A binder for this site on a peptidase from Paenibacillus sp. Soil787 faced two chemical demands: pairing with the backbone of the target's strands, and covering the largely hydrophobic side chains around them. Every structure and outcome below reflects a computer model's view of the interface, and none was measured at the bench.

Target sequence: MDYIDITSENPQILYDYPIVCIFGGDPFYLLDEIKKAKVDDILIDIKERGGSIVMGHSSGAAVLGKTIIHANILHPEWNNIGLADFDAIGIIQEIILPHHNRYHGREQTLVDLEMKENIKLTRIEDGHYLVI

Starting binder, an 89-residue minibinder: VPIPPFDLNYVSSSMSEEEKEELKGLELSPETREVFMISGSDPEEVIKKIIEEFSKDEKKKETAKALKILLRDLEEMKGKGLENYFNDY

Folding the sequences together gives this model.
Amino acid sequence: MDYIDITSENPQILYDYPIVCIFGGDPFYLLDEIKKAKVDDILIDIKERGGSIVMGHSSGAAVLGKTIIHANILHPEWNNIGLADFDAIGIIQEIILPHHNRYHGREQTLVDLEMKENIKLTRIEDGHYLVI
Amino acid sequence: VPIPPFDLNYVSSSMSEEEKEELKGLELSPETREVFMISGSDPEEVIKKIIEEFSKDEKKKETAKALKILLRDLEEMKGKGLENYFNDY
Repeated sequence: MDYIDITSENPQILYDYPIVCIFGGDPFYLLDEIKKAKVDDILIDIKERGGSIVMGHSSGAAVLGKTIIHANILHPEWNNIGLADFDAIGIIQEIILPHHNRYHGREQTLVDLEMKENIKLTRIEDGHYLVI
Repeated sequence: VPIPPFDLNYVSSSMSEEEKEELKGLELSPETREVFMISGSDPEEVIKKIIEEFSKDEKKKETAKALKILLRDLEEMKGKGLENYFNDY
């Protein structure tokens, strides 16, 4: 099993694969590392070329979208690194909320967030996917 | 703590040399540009669902074939106890 550590390996190697997966983790740490390594630019270019598949799981799905500002509003205690810029990869225009079923009883909180921030959350239930 | 597999929060197309060679033989059409957002505690189960649905559509069989290779890789990682890649924040 080959595992690519983008903090110590050249991220240009991503061009050699037809599939690139981003798995979940701390979304703020994840996004910060992606941006530092310029992996966001690489993934957009990979998609623009065609003949490729990009996949994100959980917080890895959320960082593919336009912003993760909603993650900071809903879970400020997760932002241990103090990330202040929530612009995400932007390979898709949607703003992704994974694990929507885990907000049962809090839907009004999500609606209020959408109104206050003037955004639309694309909600994905556990066990489901979205393809664009 | 010293080696969370998601410290760089990976991007993995982590594959054995065999899987890399198999994928090199798989030529995706230039129109293939899917971006998948998947949710759940078990990404394998969602990927299995995608494979099942995409295999029914002739236009998407290439994507399903590629995802079967990915699924095999994830199953190997799980068998080795490397499920930390599946953290579901």

Mutated positions always belong to the binder, and the residues they contact belong to the target. Each variant was built on and compared with the working design, the best sequence up to that point.

The sequence containing P2→F + P5→A + S41→P was predicted to bind more tightly than the start. In the binder's first strand, F2 found target Y3 and D5, while A5, previously a proline that only grazed Y3, formed a backbone hydrogen bond with target D2 and lay against Y17. Loop residue P41 met target D126, and binder V1 paired with target I6. Removing proline frees a backbone NH, which plausibly helped the strand pair, though no mutation was tested alone. This became the working design.

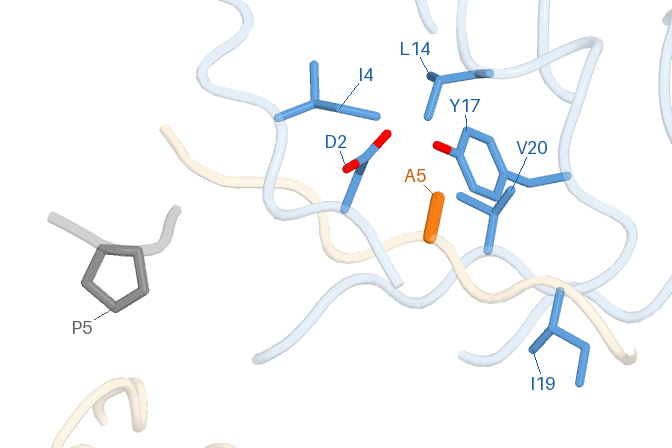
P5→A near target D2, Y17 and I19, with the old binder laid onto the new pose, the old side chain gray, the new one orange and target residues blue. Each close-up shows one of several predicted models, with close polar atoms joined by dashes; a bond that most other predictions lack is treated as absent in the text.

With R33→H + N87→Y + Y89→L, the binder was expected to bind about as before. H33 kept target K47 but lost G50, Y87 only brushed the surface, and L89 covered target P27 and W78 as tyrosine had. The tail apparently did not need an aromatic ring there. The working design stood.

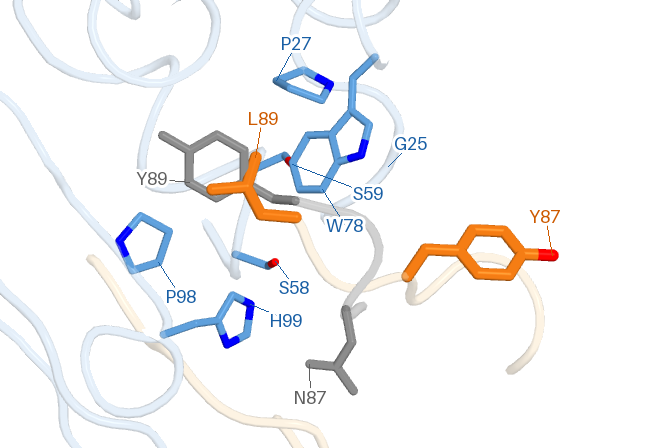
Y89→L and N87→Y near target G25, P27, S58 and W78.

The A5→N + K49→F + I50→M variant's modelled grip was looser. N5 left target D2 and Y17 for G25 and L30, and binder V1 switched backbone partners from target I6 to C21, suggesting a displaced first strand. In the second helix, F49 traded a hydrogen bond to target G127 for packing on Y129, which M50 still touched. The mutations were dropped.

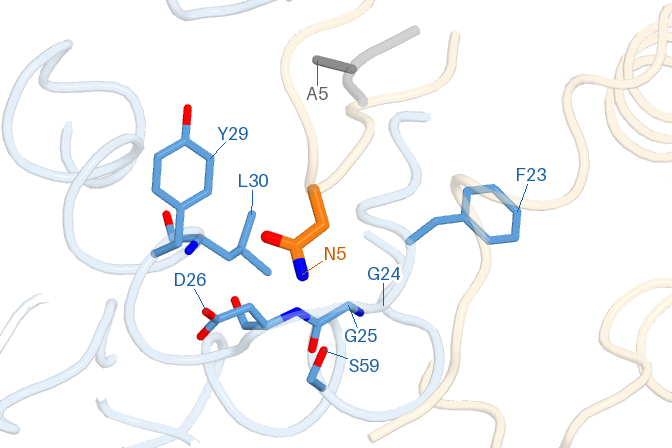
A5→N near target G25, Y29 and L30, with the old binder laid onto the new pose.

The sequence containing R33→V + V35→Y + V46→S + A66→M bound far more loosely in the prediction and was discarded. V33 nearly lost target K47, and S46 exchanged packing on G127 and Y129 for a hydrogen bond to the H128 backbone. Binder F36 also lost Y129. Yet Y35 kept valine's contacts and M66 gained target I19 and I53, so the contacts only partly explained so large a decline.

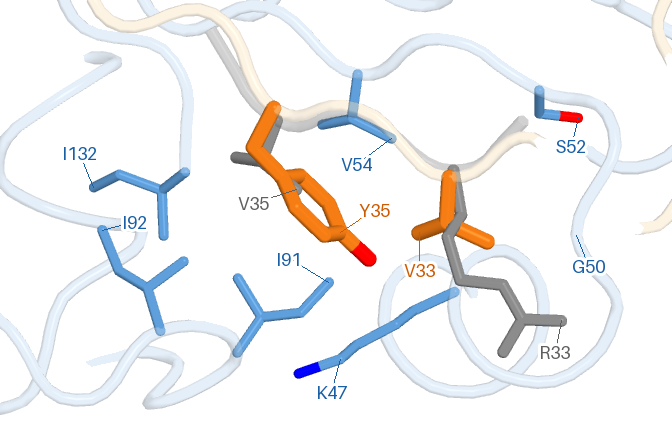
V35→Y and R33→V near target K47, I91 and I92.

Carrying V1→I + V35→L + S39→F + Y85→R, the binder was predicted to bind much less readily. At the end of the second strand, serine 39 had hydrogen-bonded to target H99, D126, G127 and H128. Phenylalanine lost all of these and touched only M55, probably being too bulky and nonpolar for that niche. L35 lost its side-chain packing, I1 let go of the target, and R85 found no partner. None was kept.

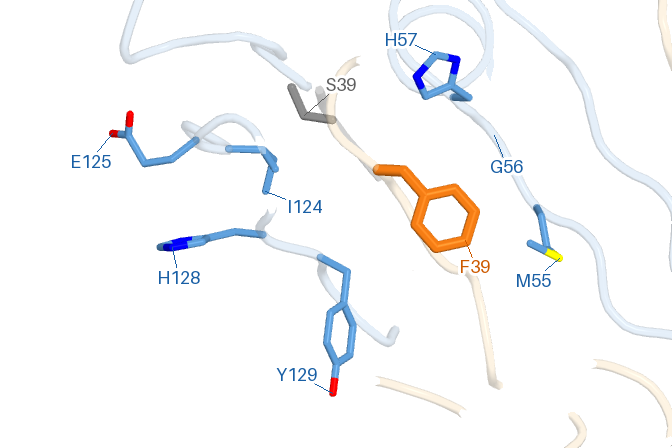
S39→F near target M55, H57, I124 and H128.

The V46→Y + E53→D + F54→Y + Y85→L variant's computed grip was looser, and it was set aside. Along the second helix, Y46 lost target Y129 and Y54 withdrew from Y129 and V131, although D53 preserved the hydrogen bond to Y129. L85 gained target Y3, which apparently did not offset the thinner hydrophobic cover.

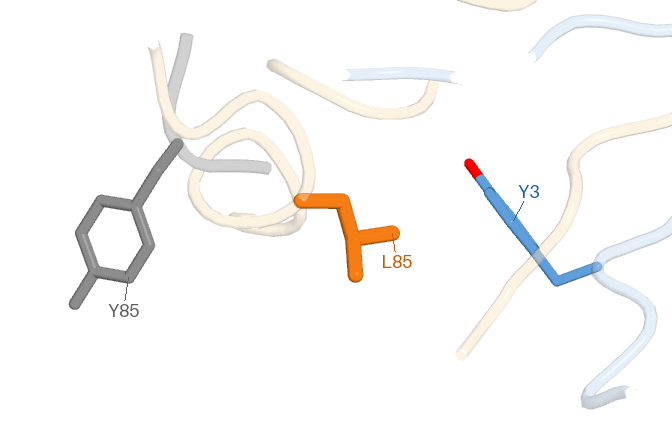
Y85→L beside target Y3, with the old binder laid onto the new pose.

The sequence containing E34→V + V46→A + L67→V + N87→Y bound with essentially unchanged predicted tightness. V34 added a backbone bond to target S52 and packing on I53, and Y87 reached G25. A46 moved from target G127 and Y129 to H128, while position 67 stayed peripheral. Gains and losses may have cancelled, and the working design was retained.

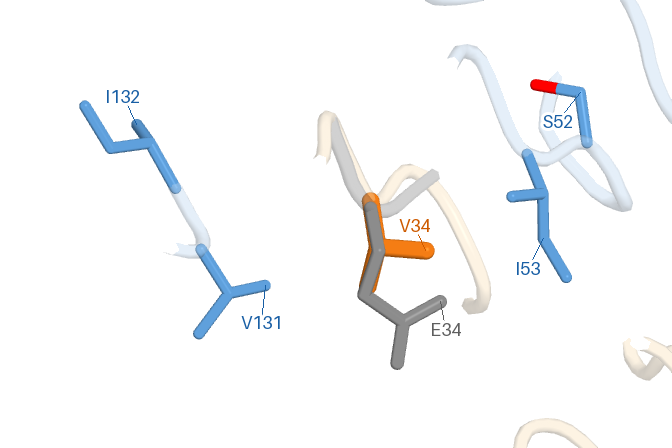
E34→V near target S52, I53 and V131.

With F2→Y + L8→W + I38→V, the binder was expected to bind less readily. The pose shifted: Y2 kept only slight contact with target Y3, W8 left P18 and I19 for Y3, and binder V1 came off target I6. V38 kept its backbone bonds but, a carbon shorter, no longer reached target Y129. These were not carried forward.

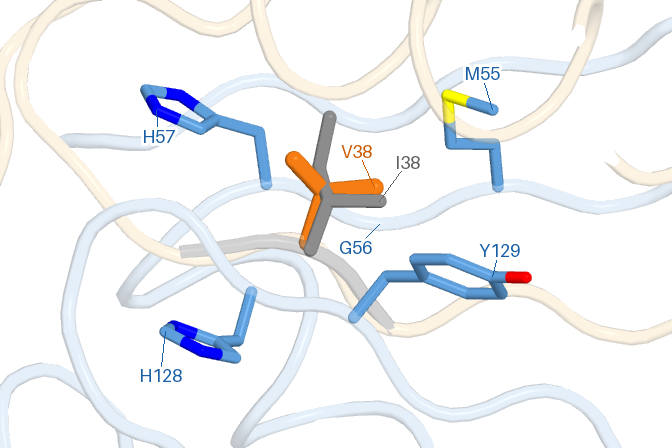
I38→V near target M55, H57 and Y129.

The T32→S + G40→N + M77→F + Y89→Q variant's modelled grip was about the same. S32 and N40 preserved their backbone bonds, and N40 added a bond to target G127. F77 kept target Y3 but lost M1, and Q89 gave up P27 while gaining G25 and bonds to S59. The extra hydrogen bonds brought no clear benefit, so the working design stayed.

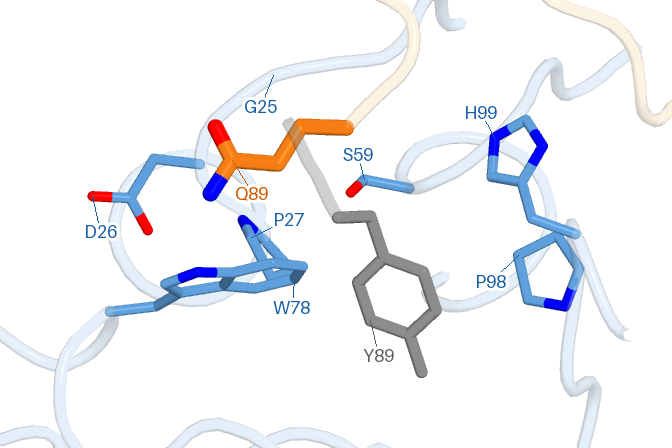
Y89→Q near target G25, P27, S59 and W78.

The sequence containing L28→V + F36→K + P43→L was predicted to bind far more loosely and was rejected. The model could not place it with confidence, so no new contacts could be read. Previously, L28 had rested on target G51, S52 and I53, and P43 on H57, while F36 had sat among I53, M55, Y129 and V131. Putting a charge in that hydrophobic cluster was a likely cause, though not an isolated one.

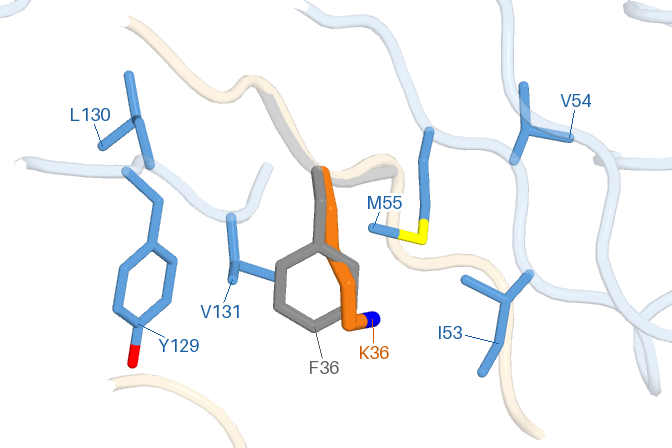
F36→K near target I53, M55, Y129 and V131.

Given P4→T + D7→I + T32→N, the binder bound less readily in the model. Proline 4 had packed against target Y3, C21 and F23 and bonded to the C21 backbone, whereas threonine touched only D5. Binder V1 again lost target I6, pointing to a disturbed first strand. I7 kept target Y17, and N32 lost the bond to S52. The variant was dropped.

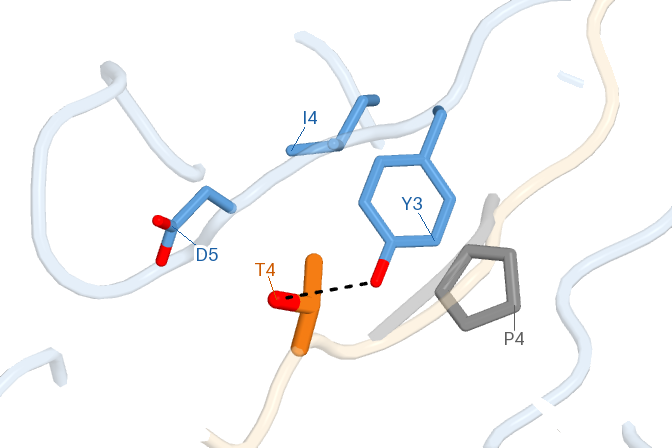
P4→T near target Y3, I4 and D5, with the old binder laid onto the new pose.

The F2→L + A5→S + I38→D + N87→Y variant's predicted grip was much looser, and it was discarded. The pose shifted, L2 lost target Y3 and D5, and S5 lost D2 and Y17. D38 kept its backbone bonds and hydrogen-bonded to target H57 but left M55; a carboxylate was probably costly to bury there. Y87 merely skimmed target W78.

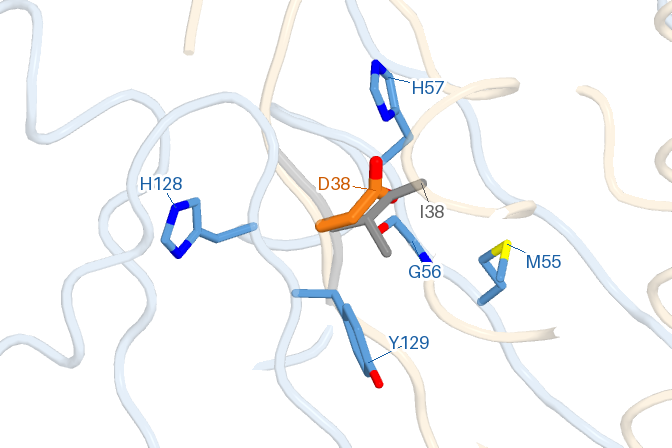
I38→D near target M55, H57 and Y129.

The sequence containing A5→S + R33→I + E53→M was computed to bind more loosely and was not kept. S5 moved from target D2 and Y17 to L30, and binder V1 paired with target I19 instead of I6. As with asparagine, a polar residue at 5 accompanied a misplaced strand. I33 held arginine's contacts, while M53 could not replace glutamate's hydrogen bond to target Y129.

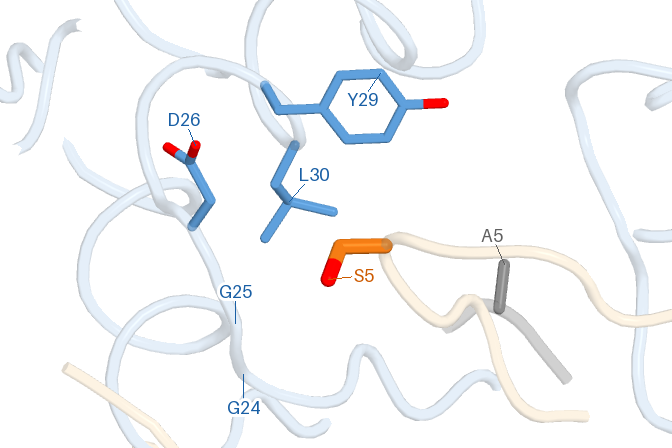
A5→S near target G25, Y29 and L30, with the old binder laid onto the new pose.

With V1→I + I3→Y + T32→D + Y85→S, the binder was predicted to bind less readily. I1 lost target I6, Y29, L30 and E33, and Y3 on the binder lost isoleucine's bond to target I4 and its packing on I6 and V39. The larger side chains may not have fitted. D32 lost the backbone bonds to target G51 and S52, and S85 remained marginal. The working design stood.

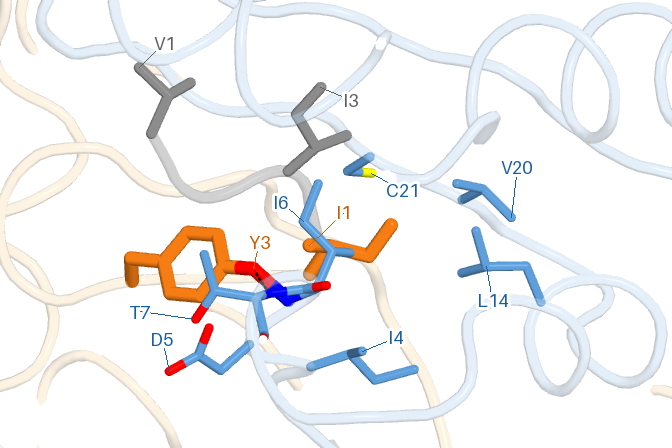
I3→Y and V1→I near target I4, I6, L14 and C21, with the old binder laid onto the new pose.

The P4→M + L82→A + E83→D + N87→L variant's modelled grip was tighter. M4 kept the backbone bond to target C21 and packed against M1, Y3 and F23. L87 formed backbone bonds with target G24 and G25, where asparagine had only grazed S58. Since A82 and D83 made no lasting contact, the gain more likely came from positions 4 and 87, though neither was isolated. This became the working design.

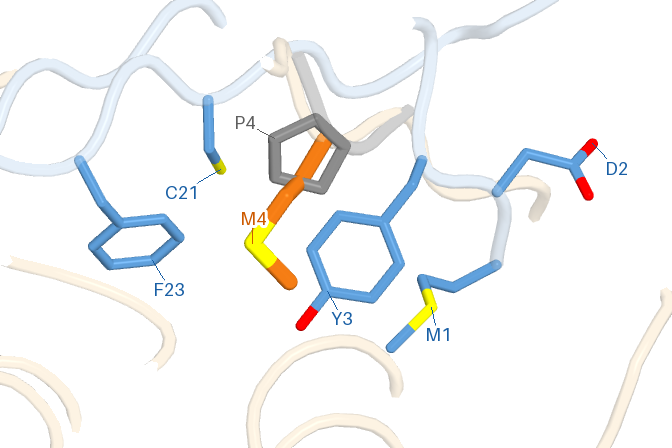
P4→M near target M1, Y3, C21 and F23.

The sequence containing L67→A + F86→L + L87→V bound with about the same predicted tightness. A67 gave up slight contacts, L86 lost target F23, G24 and H57, and V87 kept G25 but not G24. New hydrogen bonds from binder A82 to target Y3 and binder D88 to target S58 may have compensated. The working design was unchanged.

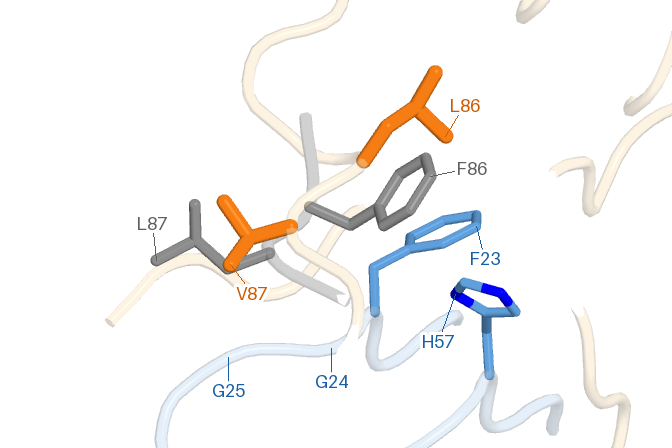
L87→V and F86→L near target F23, G24, G25 and H57.

Carrying M4→F + R33→K + E34→P, the binder was expected to bind as before. F4 retained target Y3, F23 and the C21 bond but lost M1. K33 added a hydrogen bond to target K47, and P34 kept the V54 bond while trading V131 for I53. With the main pairings intact, these swaps seemed tolerated, but they were not adopted.

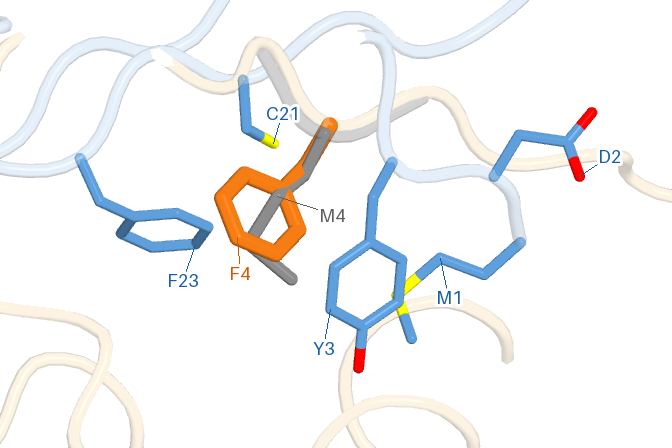
M4→F near target M1, Y3, C21 and F23.

The best design overall therefore carried P2→F + P4→M + P5→A + S41→P + L82→A + E83→D + N87→L. It had a confidently modelled interface and was predicted to bind more tightly than the start.

Final sequence: VFIMAFDLNYVSSSMSEEEKEELKGLELSPETREVFMISGPDPEEVIKKIIEEFSKDEKKKETAKALKILLRDLEEMKGKGADNYFLDY

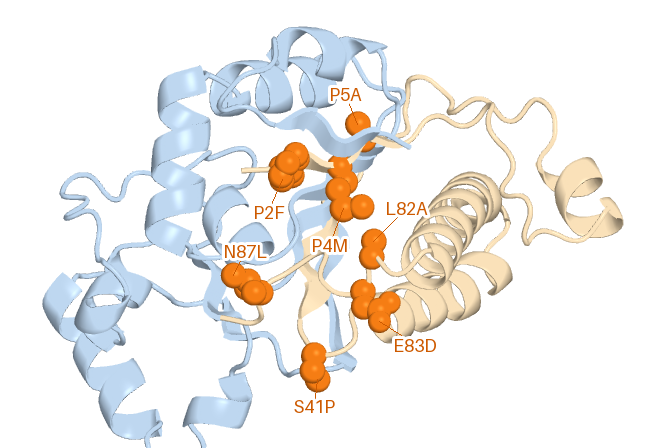
The whole final complex, with the target pale blue, the binder pale orange and side chains that differ from the start as orange spheres.

For this target, the predictions favored two well-paired binder strands, with the caveat that mutations always came in groups. The first did best with valine at 1, phenylalanine at 2, isoleucine at 3, methionine or phenylalanine at 4 and alanine at 5. The second did best with valine at 35, nonpolar F36, M37 and I38, and a small hydrogen-bonding serine at 39 beside target H99 and D126. The neighboring helix covered target Y129 with binder I50 and F54 and bonded to it through an acidic residue at 53. Positions 33, 34, 87 and 89 accepted more variety. The predictions argued against charge at 36 or 38, bulk at 35 or 39, polar residues at 4 or 5, and changes that pulled the first strand out of register.